Fitting a nanobody to a charged helical face of a PspA/IM30 family protein

This site on a PspA/IM30 family protein from Rubrobacteraceae poses a problem of mixed chemistry. Its helices carry many carboxylates interspersed with arginines, alongside a hydrophobic patch and a loop rich in proline and glycine. A binder has to bury nonpolar surface without stranding the nearby charges. All structures and binding changes here are computed, not measured.

The target sequence is: MGTIRLRSFPGVARRAIGRLFGRRKKAPTPDMALISRAASAIREYASEHAALFERAERLREKADRLERAGIPSESAANRAERARMEVETGLLALRASFASSAGGSAGERAFDHEVERLYPTLGVPGQ

The starting nanobody is: DVQLQASGGGSVQAGGSLRLSCVASQNISRFKELGWYRQVPGSQRERVALIRDGRTYYAGSVEGRFTISRDNAKNSIYLQMNNLKPEDSAVYYCRAIKSWSYWGQGTQVTVSS

The two are predicted to dock like this:
Amino acid sequence: MGTIRLRSFPGVARRAIGRLFGRRKKAPTPDMALISRAASAIREYASEHAALFERAERLREKADRLERAGIPSESAANRAERARMEVETGLLALRASFASSAGGSAGERAFDHEVERLYPTLGVPGQ
Amino acid sequence: DVQLQASGGGSVQAGGSLRLSCVASQNISRFKELGWYRQVPGSQRERVALIRDGRTYYAGSVEGRFTISRDNAKNSIYLQMNNLKPEDSAVYYCRAIKSWSYWGQGTQVTVSS
């Protein structure tokens, strides 16, 4: 047992260490300082753009409700998608800036880890 | 991280058929959504078809003519386009959603009247 030392992985779904033991190290060991810095950058950005994030969440929830009710609305889905794309575009620009100043590829992985943790429904209308 | 390669576009006469393919670099069973979008110059990209939670959804303009499908063994998403109309001419983009939206590079479909 002591001969196996796991390296950490980024991401909530990627925090599950059980996936690692057979396949080896596709992902480098996450830097916990980078993860903390990514979370801070994302939360600050979301605070600065709170209206954008709130609108995207509201539109997504509306599209979800209509779908669950069996009366999906193409208009509601399209509006939710456009709002989600605005959020995603802004976060991808922040990701590029963050990685450029912090860790390169490791920064990108830390950023993606924290986006999925903080916004697990980002990316789909009606989810 | 996730790469999508779209193919299968081309030129066809109205009433014809085309099948678009999109190969992903990762197992597609883990993706939250898989879909096809299209864009003509000067317009916003529009949703054509998607698979989410085992259900399929279509834009009204293509319902009954287009069929989206997936093959998990080949990490591929397909769009079967039948009874094509000149209005279907566009660049078609496959999309997959996991952490982010990942987009294919696009494949041109041109339908002549």

Numbering runs sequentially along each chain, not by an antibody scheme. Initially, the binder's CDR2 faces the target's Glu67, CDR1 touches the loop at Pro120, and CDR3 lies across the helices around Glu88. Each round is compared with the parent sequence, the best design so far.

Round 1 tests Arg52→Gln with Arg95→Asn, which should come out behind the parent sequence. These binder arginines form salt bridges with the target's Glu67 and Glu81, respectively, and the variant has no reliable placement. Neutral amides cannot replace those charge pairs, a plausible cost, though either substitution could be responsible.

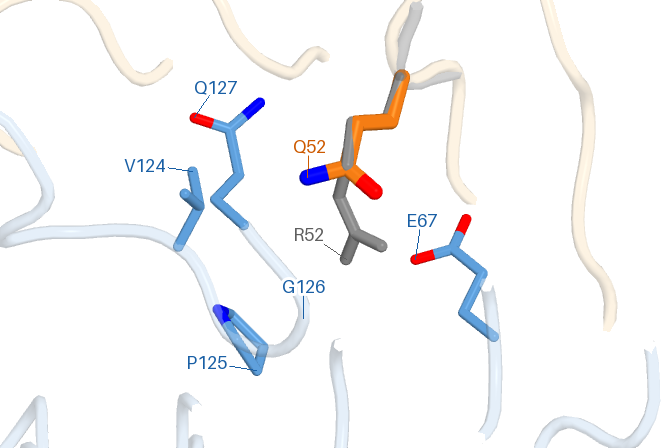
Arg52→Gln laid onto the parent's pose near target Glu67 and Pro125, with the old side chain gray, the new one orange and target residues blue. Each close-up shows one of several predicted models, with close polar atoms joined by dashes; the text follows the consensus of the predictions, so the two can differ.

In round 2, with Arg95→Lys and Ser101→Pro, predicted binding is essentially unchanged, and the parent stays. Lysine trades the salt bridge to target Glu81 for one to Glu88, still close to the like charge of Arg84. Proline rests against Glu88 but gives up serine's hydrogen bonds to it and to Arg84. Elsewhere, binder Glu33 pairs with Arg84 and binder Tyr37 packs against Glu81 and Met85, while binder Ser99 and Trp100 lose contact with Glu116 and Glu88, respectively. Gains and losses seem to cancel.

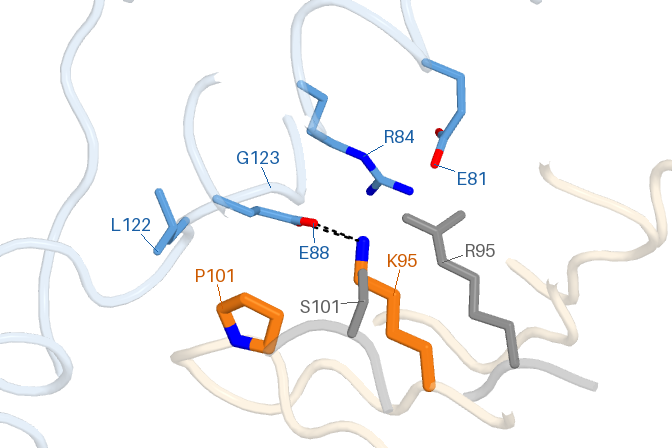
Arg95→Lys and Ser101→Pro beside target Glu81, Arg84 and Glu88.

When round 3 introduces Ile97→Tyr and Ser101→His, the modelled complex is weaker. In the parent, Ile97 lies against target Gly123, and Ser101 hydrogen-bonds to Arg84 and Glu88. The variant settles into no convincing pose; either new ring might be too bulky.

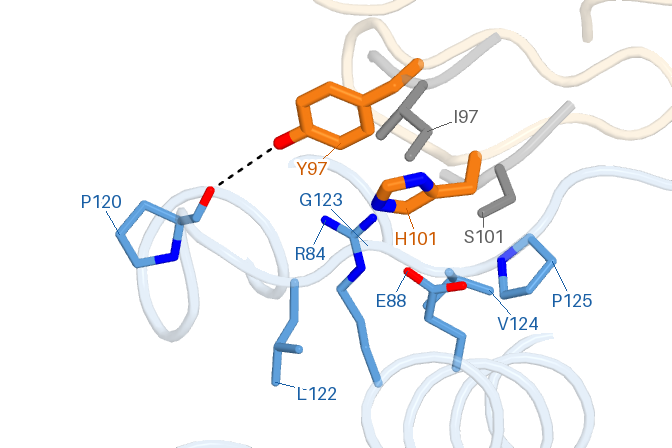
Ile97→Tyr and Ser101→His with target Arg84, Glu88 and Gly123.

Given Lys32→Glu in round 4, the variant is expected to fall short of the parent. The lysine donates a hydrogen bond to the backbone of target Pro120, and without it the docking becomes uncertain. Glutamate cannot donate that bond, and probably suffers from bringing negative charge to an acidic surface.

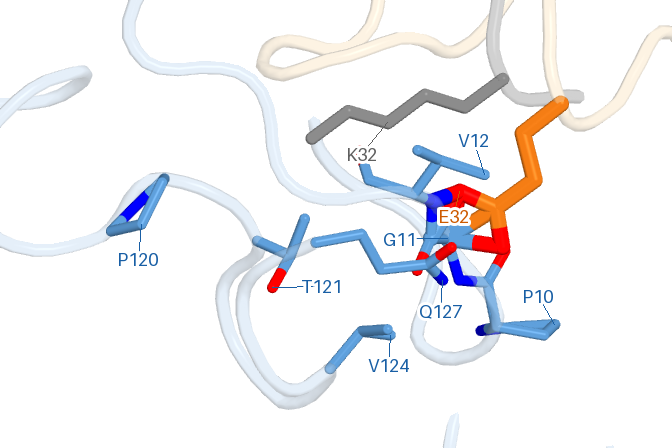
Lys32→Glu near target Pro120, Thr121 and Val124.

The Ser99→Tyr, Trp100→Ala variant of round 5 should bind less tightly than the parent. Ser99 hydrogen-bonds to target Glu116. Trp100 packs against the target's Leu91, Leu92, Phe111 and Val115, along with Glu88, Arg95 and Asp112, and also hydrogen-bonds to Asp112. No dependable complex emerges. Shrinking that indole to a methyl is the likelier cause, although the tyrosine may contribute.

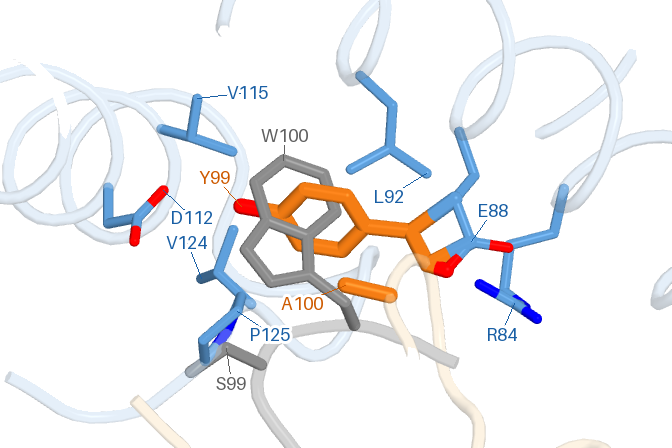
Ser99→Tyr and Trp100→Ala with target Glu88, Leu92, Asp112 and Val115.

Round 6, Arg95→Asp with Ile97→Val, should also rank below the parent, and its pose is unresolved. Aspartate would put a negative charge where the binder's arginine pairs with target Glu81, while valine offers less surface to Gly123. I suspect the charge reversal, but the two are not separated.

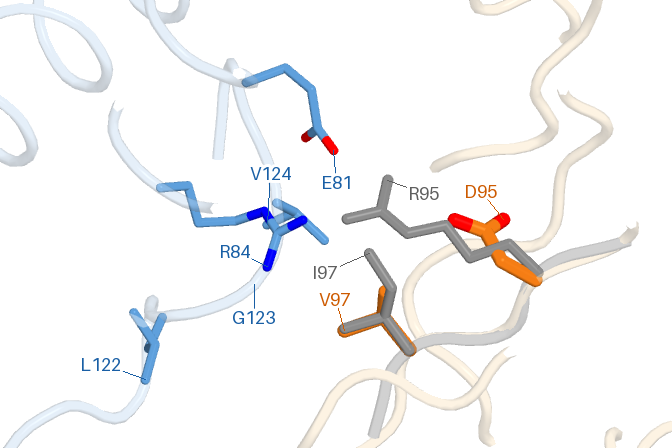
Arg95→Asp and Ile97→Val laid onto the parent's pose near target Glu81, Arg84 and Gly123.

With Arg52→Leu and Tyr57→Phe in round 7, predicted binding deteriorates. Both original side chains engage target Glu67, the arginine by a salt bridge and the tyrosine by packing and a hydrogen bond. The variant cannot be placed with confidence, perhaps because neither replacement offers that carboxylate a polar partner.

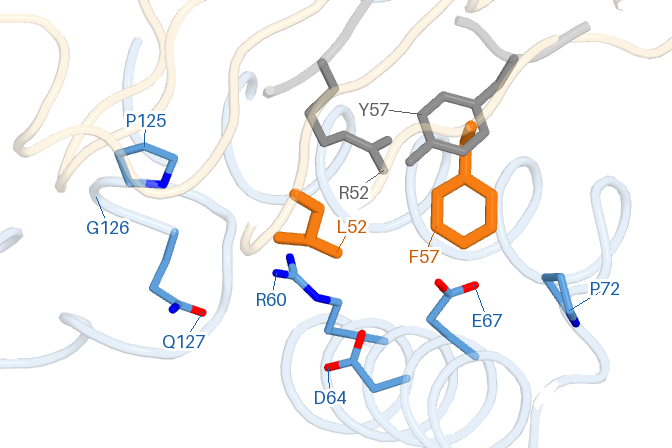
Arg52→Leu and Tyr57→Phe near target Asp64, Glu67 and Pro125.

When round 8 brings in Asp53→Gly and Ser99→Lys, the modelled complex is tighter, and this becomes the parent sequence. Position 53 has no steady target contact before or after. Lys99 loses serine's hydrogen bond to Glu116 and only grazes Glu88 and Asp112. Binder Trp103 gains packing on Met85, Tyr57 leaves Glu67, and Arg52 now lies against target Val124. These contacts do not readily explain the gain; a more positive binder may simply suit this acidic face.

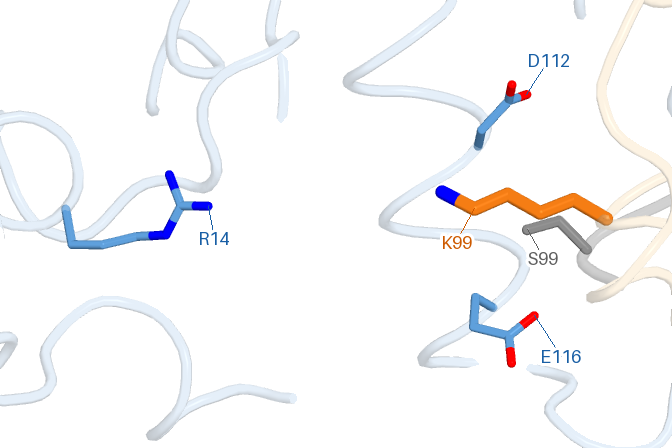
Ser99→Lys with target Arg14, Asp112 and Glu116.

Given Arg52→Tyr and Trp100→Ile, the round 9 variant is expected to fall far short of the new parent. It has no trustworthy pose, and alters both the contact with target Val124 and the tryptophan's broad footprint. Isoleucine is hydrophobic, but much smaller and unable to hydrogen-bond to Asp112. Either change could be to blame.

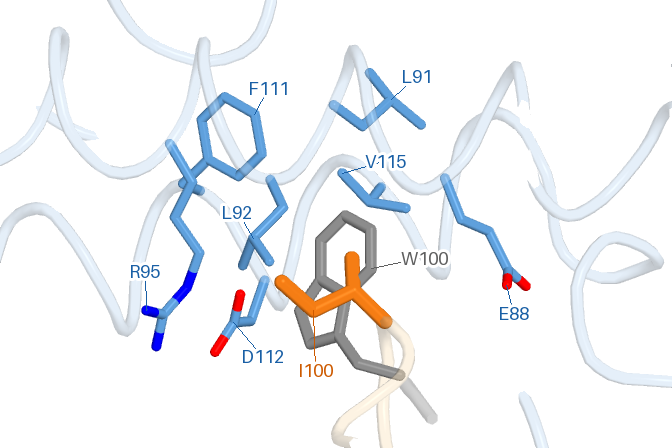
Trp100→Ile among target Leu91, Leu92, Phe111 and Val115.

The Arg52→Tyr, Ser101→Gln variant of round 10 should bind far less tightly than the parent, again without a settled placement. Ser101 holds target Glu88 through both side chain and backbone, a geometry the longer glutamine may not reproduce. The accompanying replacement of Arg52 at Val124 prevents a verdict on glutamine itself.

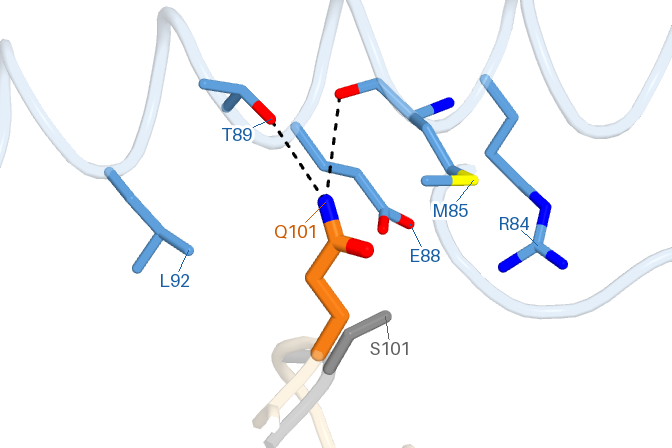
Ser101→Gln beside target Arg84, Met85 and Glu88.

Round 11 pairs Ile97→Asp with Trp100→Phe and should come out far behind the parent. Ile97 only brushes target Arg84 and Gly123, but aspartate there may be costly to shield from water. Phenylalanine stays aromatic, yet covers less of the hydrophobic patch and has no donor for Asp112. With no credible pose, the loss cannot be apportioned.

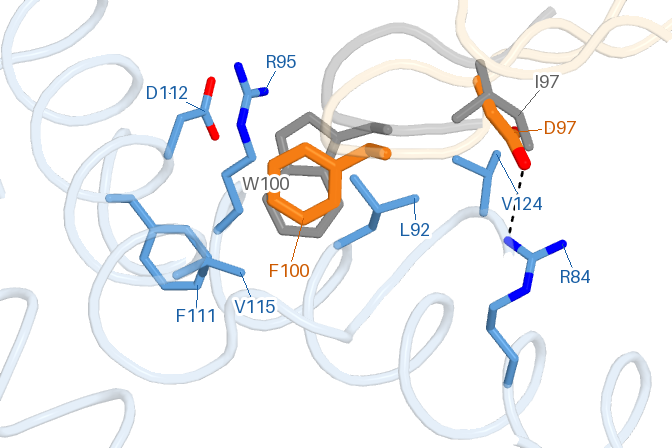
Ile97→Asp and Trp100→Phe with target Arg84, Leu92, Phe111 and Asp112.

For Trp100→Val with Ser101→Arg in round 12, predicted binding deteriorates sharply, and no clear docking survives. Valine probably leaves much of the tryptophan's site empty. Arginine could in principle pair with target Glu88, but is far larger than serine and might be repelled by Arg84.

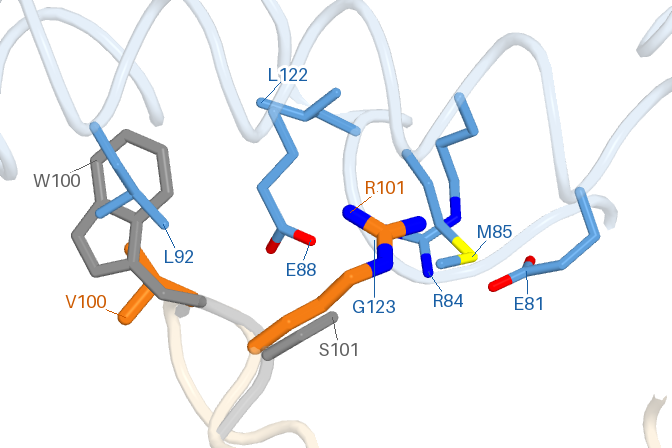
Trp100→Val and Ser101→Arg laid onto the parent's pose near target Arg84, Glu88 and Leu92.

When Arg52→Tyr is introduced alone in round 13, the modelled complex is much weaker and its pose uncertain. The arginine's packing on target Val124 hardly explains so large an effect; its charge or flexibility may matter too. This substitution could by itself account for rounds 9 and 10, which therefore say little about Ile100 or Gln101.

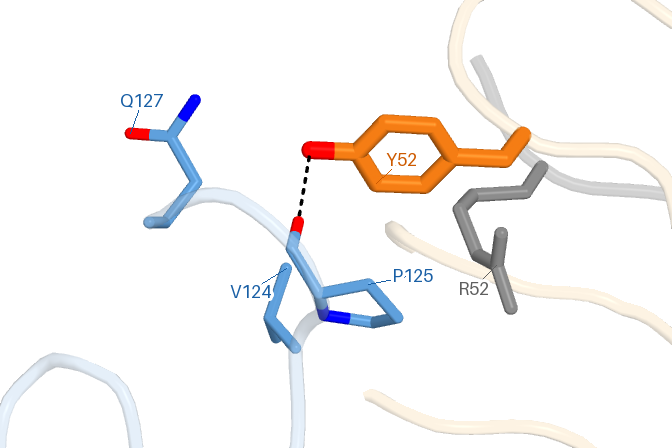
Arg52→Tyr beside target Val124, Pro125 and Gln127.

Given Tyr57→Lys in round 14, the variant is expected to surpass the parent, and it is carried forward. The tyrosine has had no steady target contact since round 8, whereas lysine forms a salt bridge with Glu67. A long, flexible cation apparently recovers an acidic partner that CDR2 had left behind.

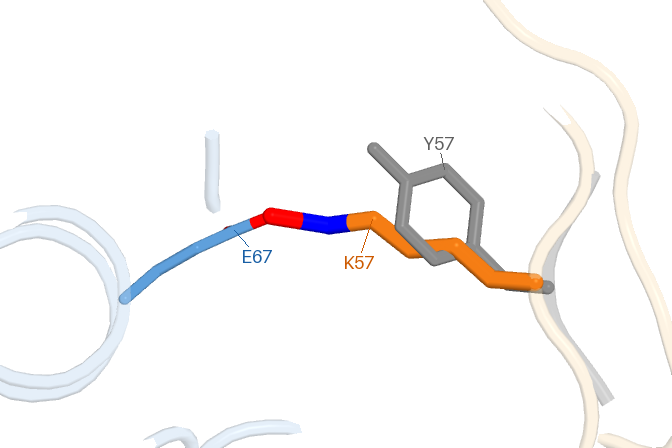
Tyr57→Lys with target Glu67.

The Ser101→His variant of round 15 should bind far less tightly than this parent. Serine hydrogen-bonds to target Arg84 and Glu88, while histidine yields no reliable complex. Since proline was tolerated alongside Lys95 in round 2, bulk seems a better explanation than lost hydrogen bonds alone. Histidine may also have sufficed for the loss in round 3.

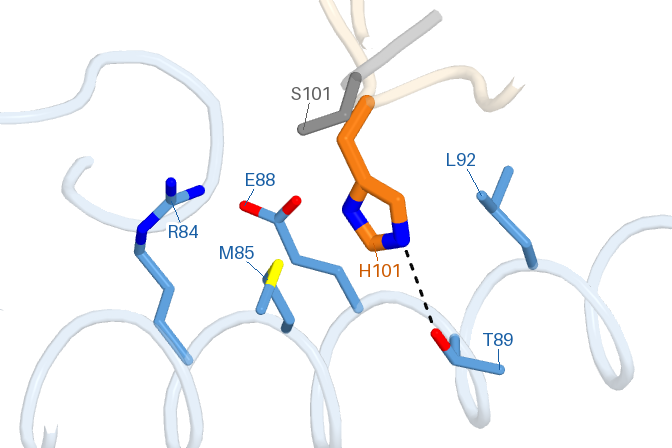
Ser101→His near target Arg84, Met85 and Glu88.

Round 16 tests Ile97→Leu with Lys99→Ile, which should come out far ahead of the parent, and both are kept. Leucine retains the contacts Ile97 now makes with target Gly123 and Pro125, and adds Arg84. Where Lys99 merely skims Asp112, Glu116 and Gly123, isoleucine packs against Asp112 and Glu116. Charged residues have nonpolar stems, and fitting against these may be worth more than a loosely placed opposite charge. Neither substitution can be credited alone.

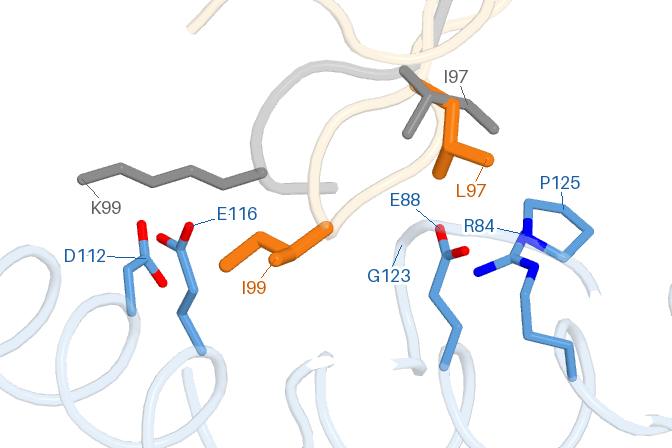
Ile97→Leu and Lys99→Ile with target Arg84, Asp112, Glu116, Gly123 and Pro125.

That variant is the best overall, differing from the start by Asp53→Gly, Tyr57→Lys, Ile97→Leu and Ser99→Ile. It is predicted to bind far better, though confidence in its modelled interface is only moderate.

Its sequence is: DVQLQASGGGSVQAGGSLRLSCVASQNISRFKELGWYRQVPGSQRERVALIRGGRTKYAGSVEGRFTISRDNAKNSIYLQMNNLKPEDSAVYYCRALKIWSYWGQGTQVTVSS

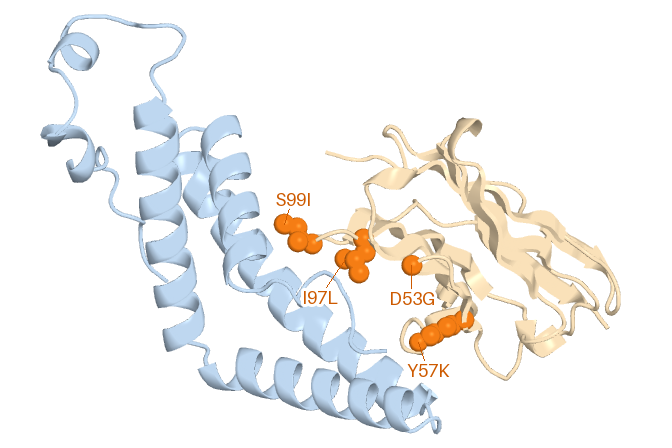
The whole final complex, with the target pale blue, the binder pale orange and side chains that differ from the start as orange spheres.

The predictions favor an interface built around the binder's Trp100, covering the target's Leu91, Leu92, Phe111 and Val115 and hydrogen-bonding to Asp112. Every variant lacking it fares worse, although it is never replaced alone. Beside it, they favor aliphatic side chains at binder positions 97 and 99, and a compact residue at 101, where serine engages target Arg84 and Glu88.

Around that core, they favor cations: binder Lys57 for target Glu67, and binder Arg95 for Glu81. Lys32 and Arg52 are also worth keeping, ending up against the target loop at Val124 and the Pro125 backbone, respectively. In the framework, Gln44 and Gly60 add hydrogen bonds to target Arg82 and Glu74, though neither position is varied. The clearest things to avoid are glutamate at binder position 32, tyrosine at 52 and histidine at 101; on less direct evidence, so are acids at 95 or 97 and smaller side chains at 100.